Designing a minibinder for an oyster cystatin domain-containing protein

Our target is a cystatin domain-containing protein from the oyster family, Ostreidae, and the sequence may represent just one domain. The site takes in a greasy helix near the N-terminus, a patch of strands, and loops that include a stretch near the C-terminus.

Here is the target: MNGQGVIALAFLLAVVSQAQGQGRGVPGGLSEQQMAGPGEQALVAKSRKEIIRRLPSWFDRPVGPFKALTYRTQTVAGTNYFIKVEIQEPRPRFIHVRINATLNNRSKVGGVKVARQYDPILYF

And here is our starting binder, 65 residues with three helices: DPEEYMKEVLQSLIIRNGKKITIDPLIDALIDFIEYLKESGKSKKEIKKYVKKVIKYFILILKLQ

Predicted complex (target, then binder):
């Protein structure tokens, strides 16, 4: 096994481990990226009208169903979810959505940003 | 930061594709990375350097699956 292969393998293992072992960031910071689950999908689905209202006028219509892909969180007075969303129809497009969720099952869209598929989720 | 972007790309590829990553998502990721580097004001020389690095990781992913 050559040293380049060992170093690259170690790097990839670190990337996988960080995805698994870093559940929370520092307060006020963004968490590590996580796979979206049913909760995040539900947040995006119930926020559909609010998200569409914030899309720029040049964004192709009709706007297809939203698929939550990955997300990061920020601990605030509730939780800010920064979610990467795929919109397949009429063609594949990607957005990042910030949704503030409170303890009373209330949520509000705080921002929408058009993105590339692999753009990192950053604070906005 | 290109290093952070590259880590995010690799992480996203692994999370979303898991068992078997084909050429198509790798090409898509490379295109996005190059656009990011251009928007970040990187020189042609710098872009070449980072692209070479990310391609090494793509090759390793393909070998290991």
């Amino acid at each position: 096994m050559n040293g380049q292969g060992v170093i690259a393998l170690a790097f990839l293992l670190a990337v996988v481990s960080q995805a698994q072992g870093q559940g929370r960031g520092v307060p006020g910071g963004l968490s590590e990226q996580q796979m979206a689950g049913p909760g995040e999908q539900a947040l995006v689905a119930k926020s559909r009208k609010e998200i569409i209202r914030r899309l720029p006028s040049w964004f192709d219509r009709p706007v297809g169903p939203f698929k939550a892909l990955t997300y990061r969180t920020q601990t605030v007075a509730g939780t800010n979810y920064f979610i990467k969303v795929e919109i397949q129809e009429p063609r594949p497009r990607f957005i990042h959505v910030r949704i503030n969720a409170t303890l009373n099952n209330r949520s509000k869209v705080g921002g929408v940003k058009v993105a590339r598929q692999y753009d990192p989720i950053l604070y906005f | 930061d290109p290093e952070e972007y590259m880590k995010e790309v690799l992480q996203s590829l692994i999370i979303r594709n898991g068992k078997k990553i084909t050429i198509d998502p790798l090409i898509d990721a490379l295109i996005d990375f190059i656009e990011y580097l251009k928007e970040s004001g990187k020189s042609k020389k710098e872009i070449k350097k980072y692209v070479k690095k990310v391609i090494k990781y793509f090759i390793l992913i393909l070998k290991l699956q």

Binder helix 1 spans the site, helix 2 lies against the target's R116 to Y118, and helix 3 meets the target's A8, F11 and L12. Every structure and outcome you will see is computed, not measured. We compare each mutant with the parent, meaning the best design so far. Mutations are always in the binder.

1. We begin with S12→Y in helix 1. The serine hydrogen-bonds to target Q33 and rests against Y118. Following this mutation, the target is predicted to be bound far better than by the parent. Tyrosine reaches target L69, T70, K84, Q117 and Y118, hydrogen-bonding to Q117. It probably helps by filling space while supplying a polar tip for polar neighbors. This becomes the parent.

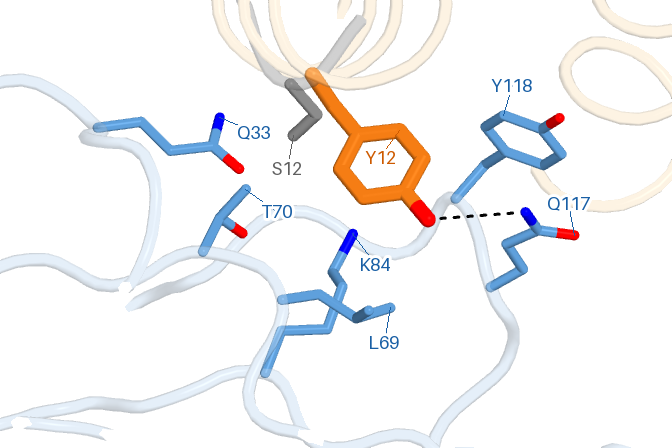
S12→Y beside target Q33, L69, T70, K84, Q117 and Y118, with the old side chain gray, the new one orange and target residues blue. In every panel, a dashed line is a polar contact in that particular model; the text counts only contacts that most of the models share.

2. Next come K19→F and K20→R, in a binder loop where neither lysine keeps a steady contact. This mutant should bind less tightly than the parent, according to the prediction. Phenylalanine finds target V16, while arginine finds no lasting partner. The contacts don't explain the loss, and we can't separate the mutations. We keep the parent.

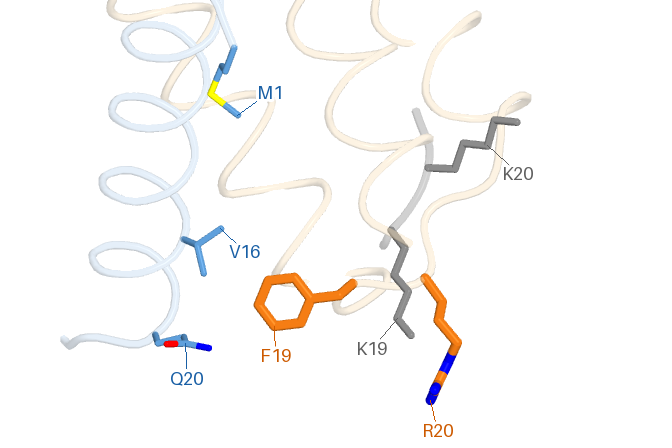
K19→F and K20→R, with target M1, V16 and Q20.

3. Now look at L60→F in helix 3, where leucine leans on target L12. The predicted call: it reduces binding. The ring contacts target M1 and L9 instead. Perhaps it is too bulky to sit where leucine did. The leucine stays.

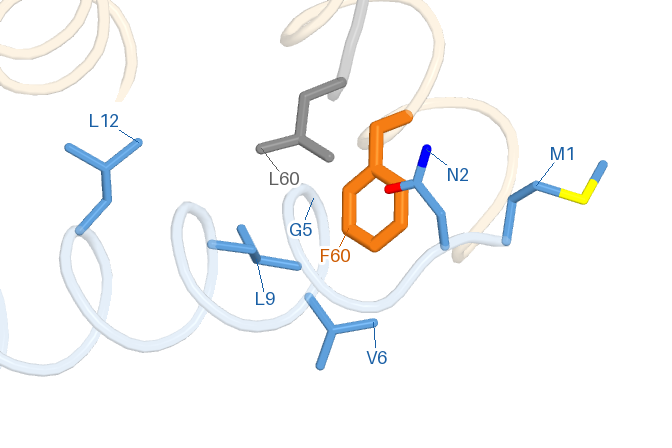
L60→F, with target M1, G5, L9 and L12.

4. We pair A29→L in helix 2 with Y57→P in helix 3. The alanine touches target Y118, and the tyrosine grazes target L12. This mutant is modelled as a far worse binder than the parent. Leucine still meets Y118, and proline meets target I7, A8 and F11. Proline could disturb its helix, or leucine could crowd Y118, but neither is tested alone. We drop both.

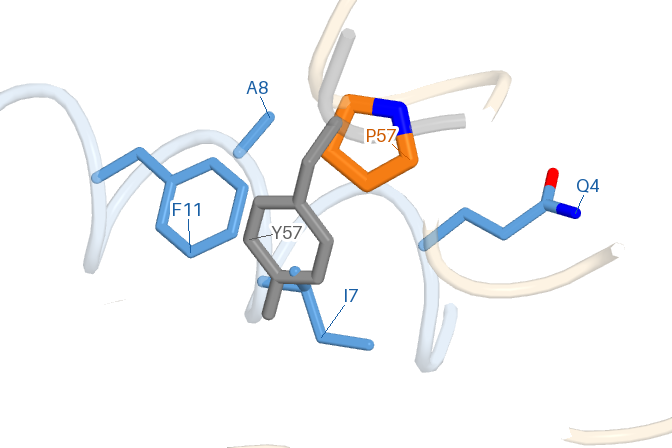
Y57→P, with the old binder laid onto the new pose near target Q4, I7, A8 and F11.

5. Take E39→P in helix 2, where glutamate forms a salt bridge with target R116. Here is the call: predicted binding is about flat. Proline makes no steady contact, though binder Y36 picks up target P120 and binder L64 picks up G5. The bridge seems dispensable, or those gains offset it. The parent stands.

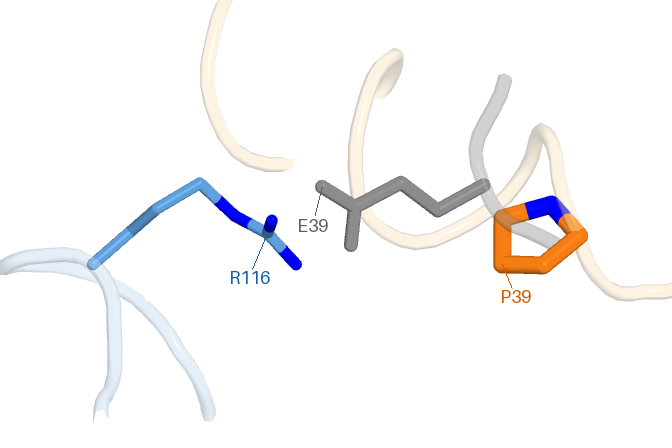
E39→P, with target R116.

6. Also in helix 2 is D32→L. The aspartate sits against target R116 and Y118 and hydrogen-bonds to the Y118 backbone. With this mutation, we expect the target to be bound far worse than by the parent. Leucine keeps both neighbors but cannot make the hydrogen bond. The binder shifts, and its A29 and E35 lose their hold on this loop. That polar link likely positions helix 2, so we retain aspartate.

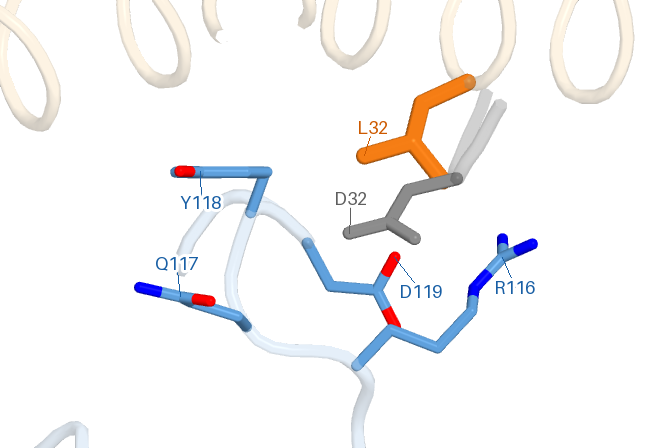
D32→L, with target R116, Q117, Y118 and D119.

7. Consider R16→K in helix 1 with Y36→N in helix 2. The arginine touches target L69, close to the like charge of K67, and the tyrosine brushes R116. By the prediction, this mutant should bind far less tightly than the parent. Lysine only skims target Q117, while asparagine hydrogen-bonds to R116 and D119. Losing L69, or the tyrosine's bulk, may outweigh those new bonds. Neither mutation goes forward.

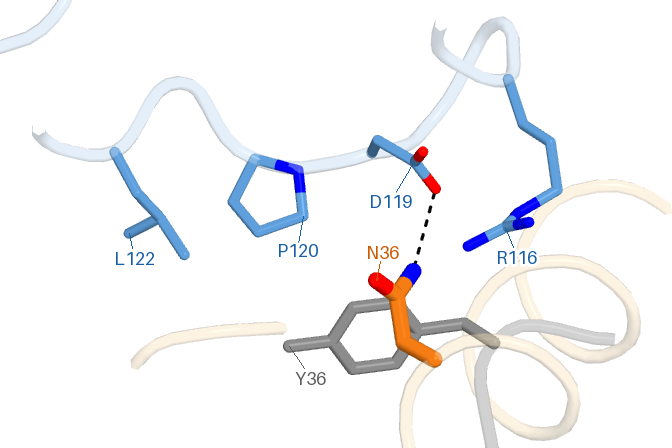
Y36→N, with target R116, D119, P120 and L122.

8. Look now at V9→M in helix 1, where valine hardly reaches target Y118. The predicted call: it enhances binding. Methionine settles against that ring, and binder I15 gains target A19. A longer, flexible hydrophobic side chain plausibly closes a gap. This is our new parent.

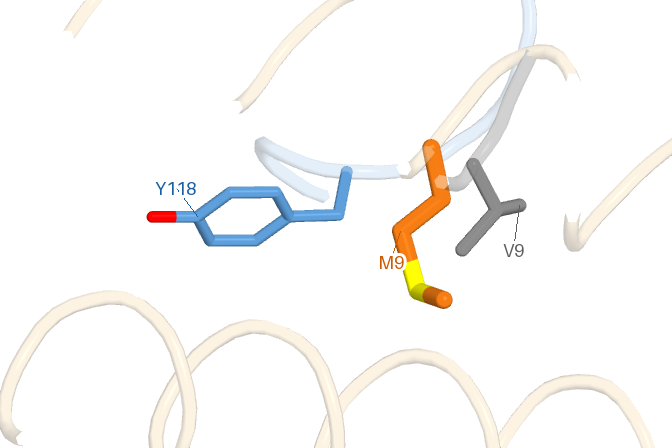
V9→M, with target Y118.

9. We revisit the salt bridge to target R116 with E39→D. The mutant is predicted to be about as good a binder as the parent. The shorter acid still makes the bridge. Since proline is tolerated too, this position appears undemanding. We stay with glutamate.

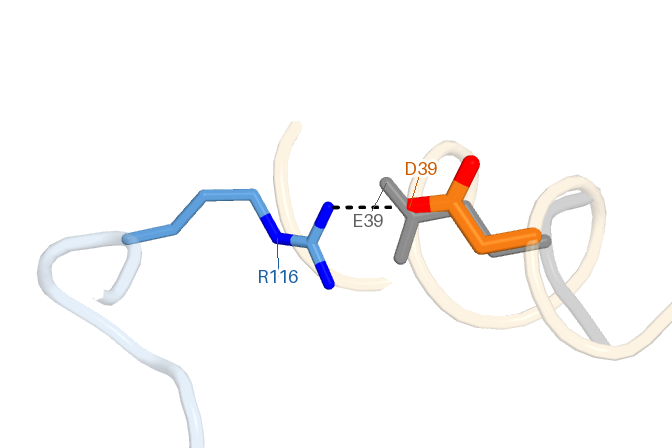
E39→D, with target R116.

10. Next is Y12→D. The tyrosine contacts target L69, T70, K84, Q117 and Y118, with its hydrogen bond to Q117. The call here: computed binding is roughly flat. Aspartate keeps Y118 and forms a salt bridge with K84, while binder R16 moves clear of target K67. Better charge pairing may make up for the lost packing, so a ring is apparently optional. Tyrosine remains.

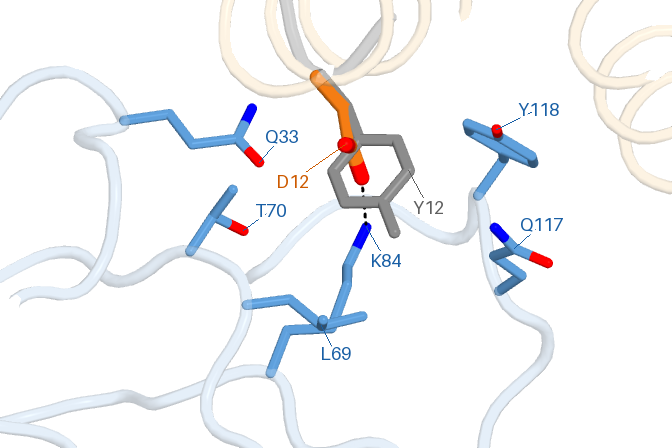
Y12→D, with target L69, T70, K84, Q117 and Y118.

11. We combine Y5→K in helix 1 with L60→H in helix 3. The tyrosine lies on target D119 and P120, hydrogen-bonding to D119 and the Y118 backbone. The leucine now touches target A8, L9 and L12. After these mutations, the target is predicted to be bound far worse than by the parent. Lysine keeps only the backbone bond, and histidine puts a polar ring against target G5, A8 and L12. Binder L13 also loses Y118, and binder D32 loses a bond to the Q117 backbone. Either mutation could be responsible, and we discard both.

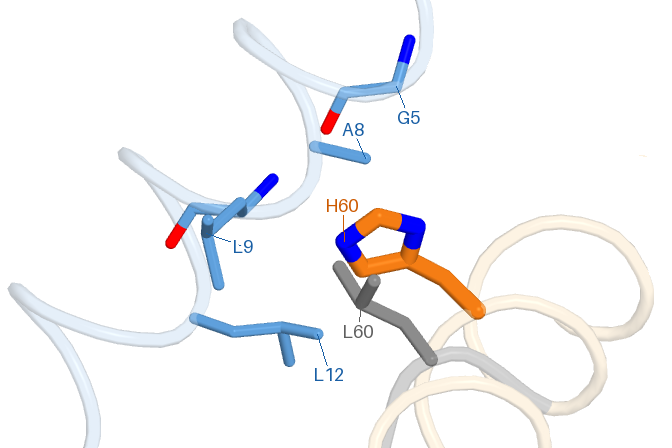
L60→H, with target G5, A8, L9 and L12.

12. Now L13→K, in helix 1, where leucine rests on target Y118. This mutant is expected to bind far less tightly than the parent. The prediction settles on no reliable arrangement, so we can't describe new contacts. Presumably a charge is costly in this hydrophobic spot. We keep leucine.

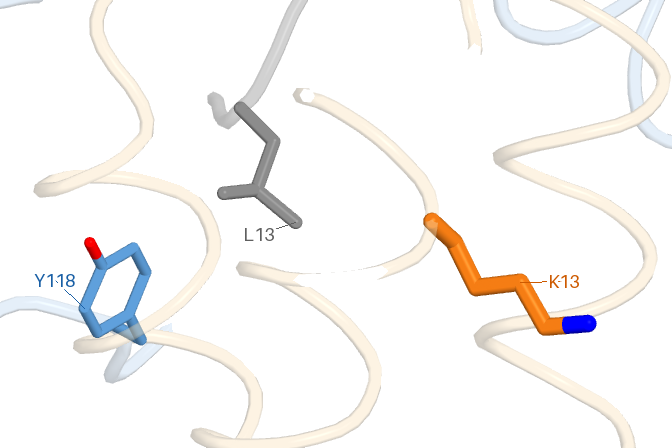
L13→K, with the mutant laid onto the earlier design's pose beside target Y118.

13. Move along to I14→M, where isoleucine touches V15, V16 and A19 on the target helix. The predicted call: it does little to binding. Methionine holds only V16, and binder I15 loses A19. That packing may contribute little. The parent is unchanged.

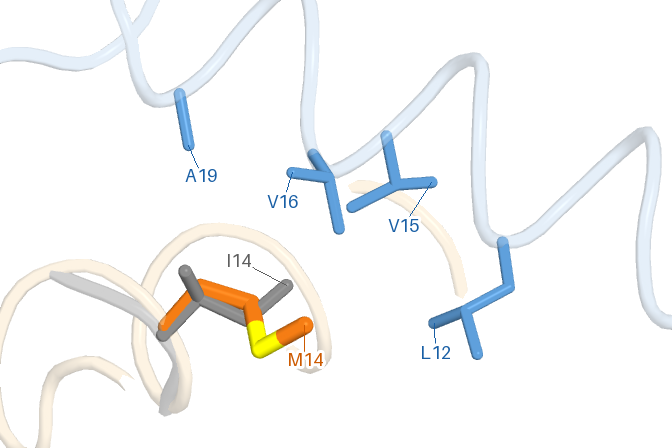
I14→M, with target L12, V15, V16 and A19.

14. Here is Y12→W, replacing the tyrosine that spans target L69, T70, K84 and Y118 and bonds to Q117. The mutant is computed to be a worse binder than the parent. Tryptophan keeps much of the packing but loses Q117, and binder Y5, I15 and R16 each lose a contact. The larger ring may displace its neighbors while lacking the polar link that tyrosine or aspartate supplies. We keep tyrosine.

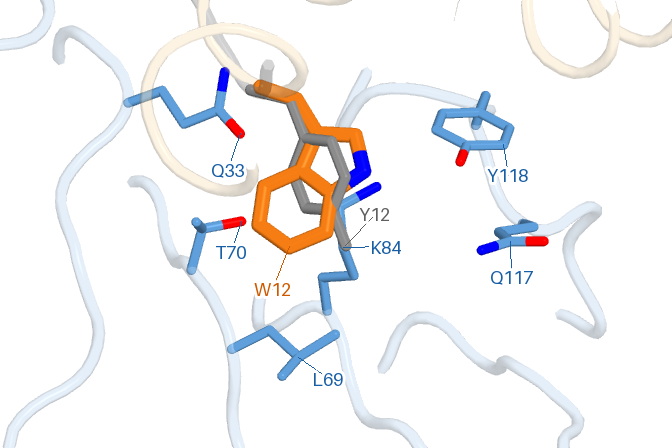
Y12→W, with target L69, T70, K84, Q117 and Y118.

15. We try Q11→K with R16→M, both in helix 1. The glutamine touches target V15 and hydrogen-bonds to Q18 and E32. The arginine sits on L69, near the positive K67. Here is the call: predicted binding is up. Lysine forms a salt bridge with E32, and methionine keeps L69 without the charge. The binder shifts, its E4 gaining target R72 and its Y5 gaining L122, while its Y12 leaves L69. Better charge matching is a reasonable explanation, though we can't divide the credit. Both mutations enter the parent.

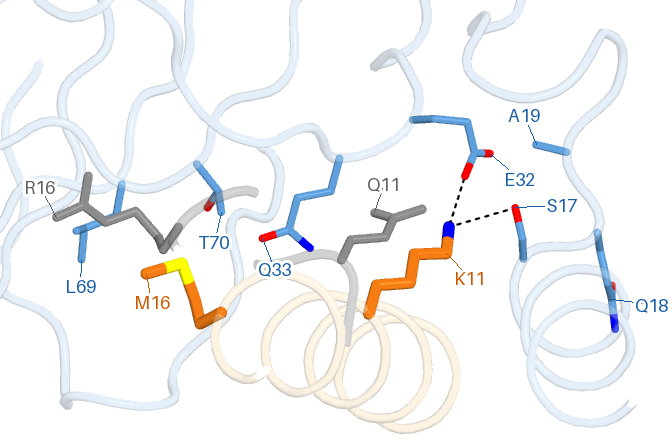
Q11→K and R16→M, with target Q18, E32, Q33, L69 and T70.

16. Next, E4→D in helix 1. The glutamate pairs with target R72 and touches L122. Following this mutation, the target is expected to be bound about as well as by the parent. Aspartate loses the bridge and only grazes L122, suggesting these contacts add little. Glutamate stays.

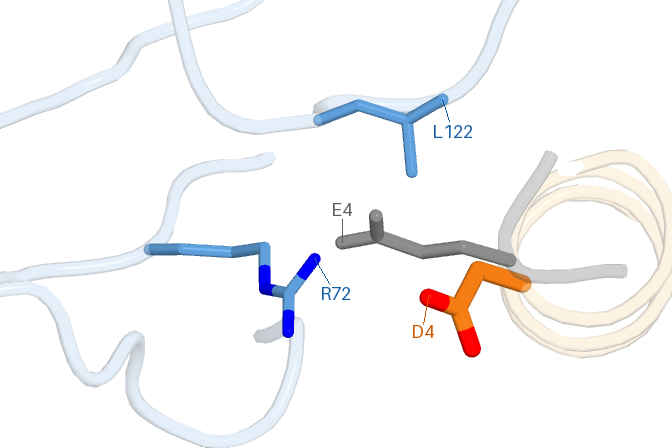
E4→D, with target R72 and L122.

17. In the binder loop we make K19→D, where lysine just brushes target M1. In the model, this mutant should bind about as well as the parent. Aspartate rests against M1, but with no charged partner, reversing the charge seems to matter little. We keep the parent.

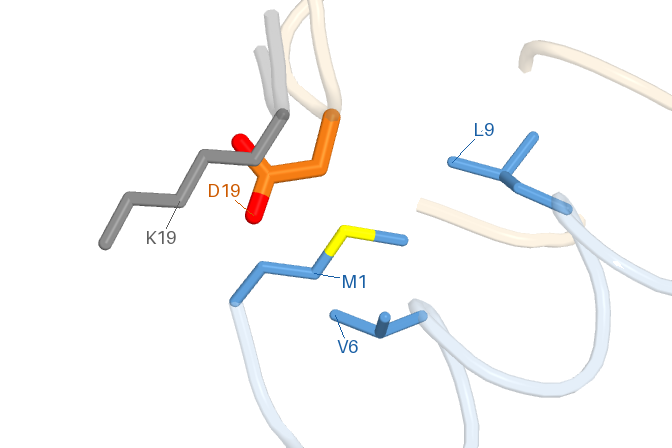
K19→D, with target M1, V6 and L9.

18. Look at K19→R, replacing that same lysine at the edge of target M1. The predicted call: essentially no effect on binding. Arginine skims target M1, N2 and G5. Such glancing contacts probably explain why either charge serves. Lysine remains.

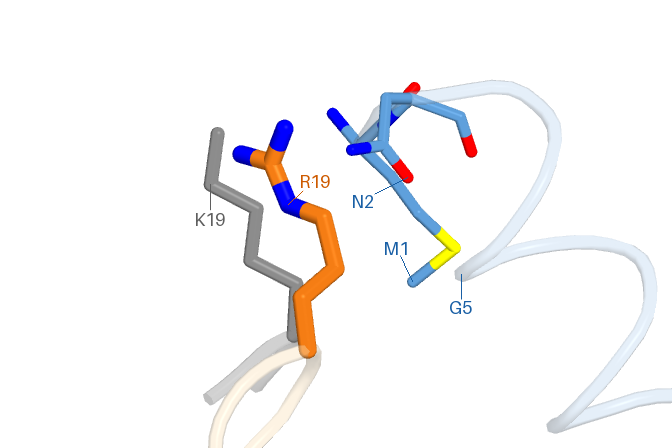
K19→R, with target M1, N2 and G5.

Our best design is therefore mutant 15, carrying V9→M, Q11→K, S12→Y and R16→M. It is predicted to bind far better than the start, with a confidently modelled interface.

Here is its sequence: DPEEYMKEMLKYLIIMNGKKITIDPLIDALIDFIEYLKESGKSKKEIKKYVKKVIKYFILILKLQ

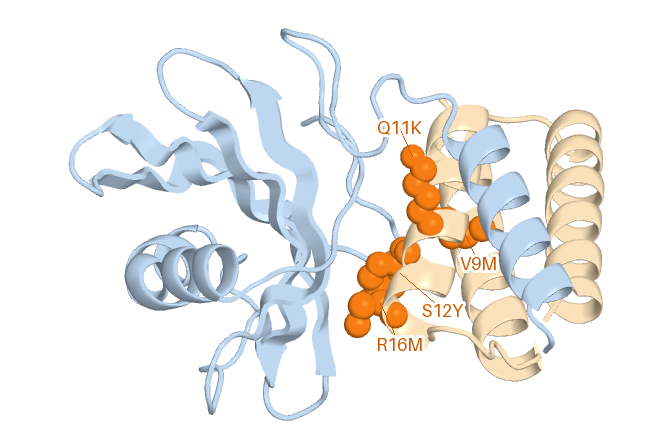
The whole final complex, with the target pale blue, the binder pale orange and the side chains that differ from the start as orange spheres.

So what does this target want? The predictions favor a firm hold on its loop from R116 to L122, especially Y118. On the binder, that means hydrophobic L13, an aspartate at 32 to bond to the loop's backbone, and methionine over valine at 9, which ends up against target P120. Binder Y5 also lies along this loop, though it is never mutated alone. At binder position 12, facing target T70, K84 and Y118, tyrosine gives a large predicted gain over serine, and aspartate does about as well as tyrosine.

Nearby, the predictions favor the combination of lysine at 11, opposite target E32, and uncharged methionine at 16, against target L69. The target's greasy helix is met by hydrophobic side chains, including binder Y57, I61 and L64. Binder positions 4, 14, 19 and 39 tolerate the single mutations tried, so not every salt bridge needs protecting.

The predictions argue against lysine at 13, leucine at 32, and the bulk of tryptophan at 12 or phenylalanine at 60. Proline at 57 and histidine at 60 are suspect too, although we see them only alongside other mutations.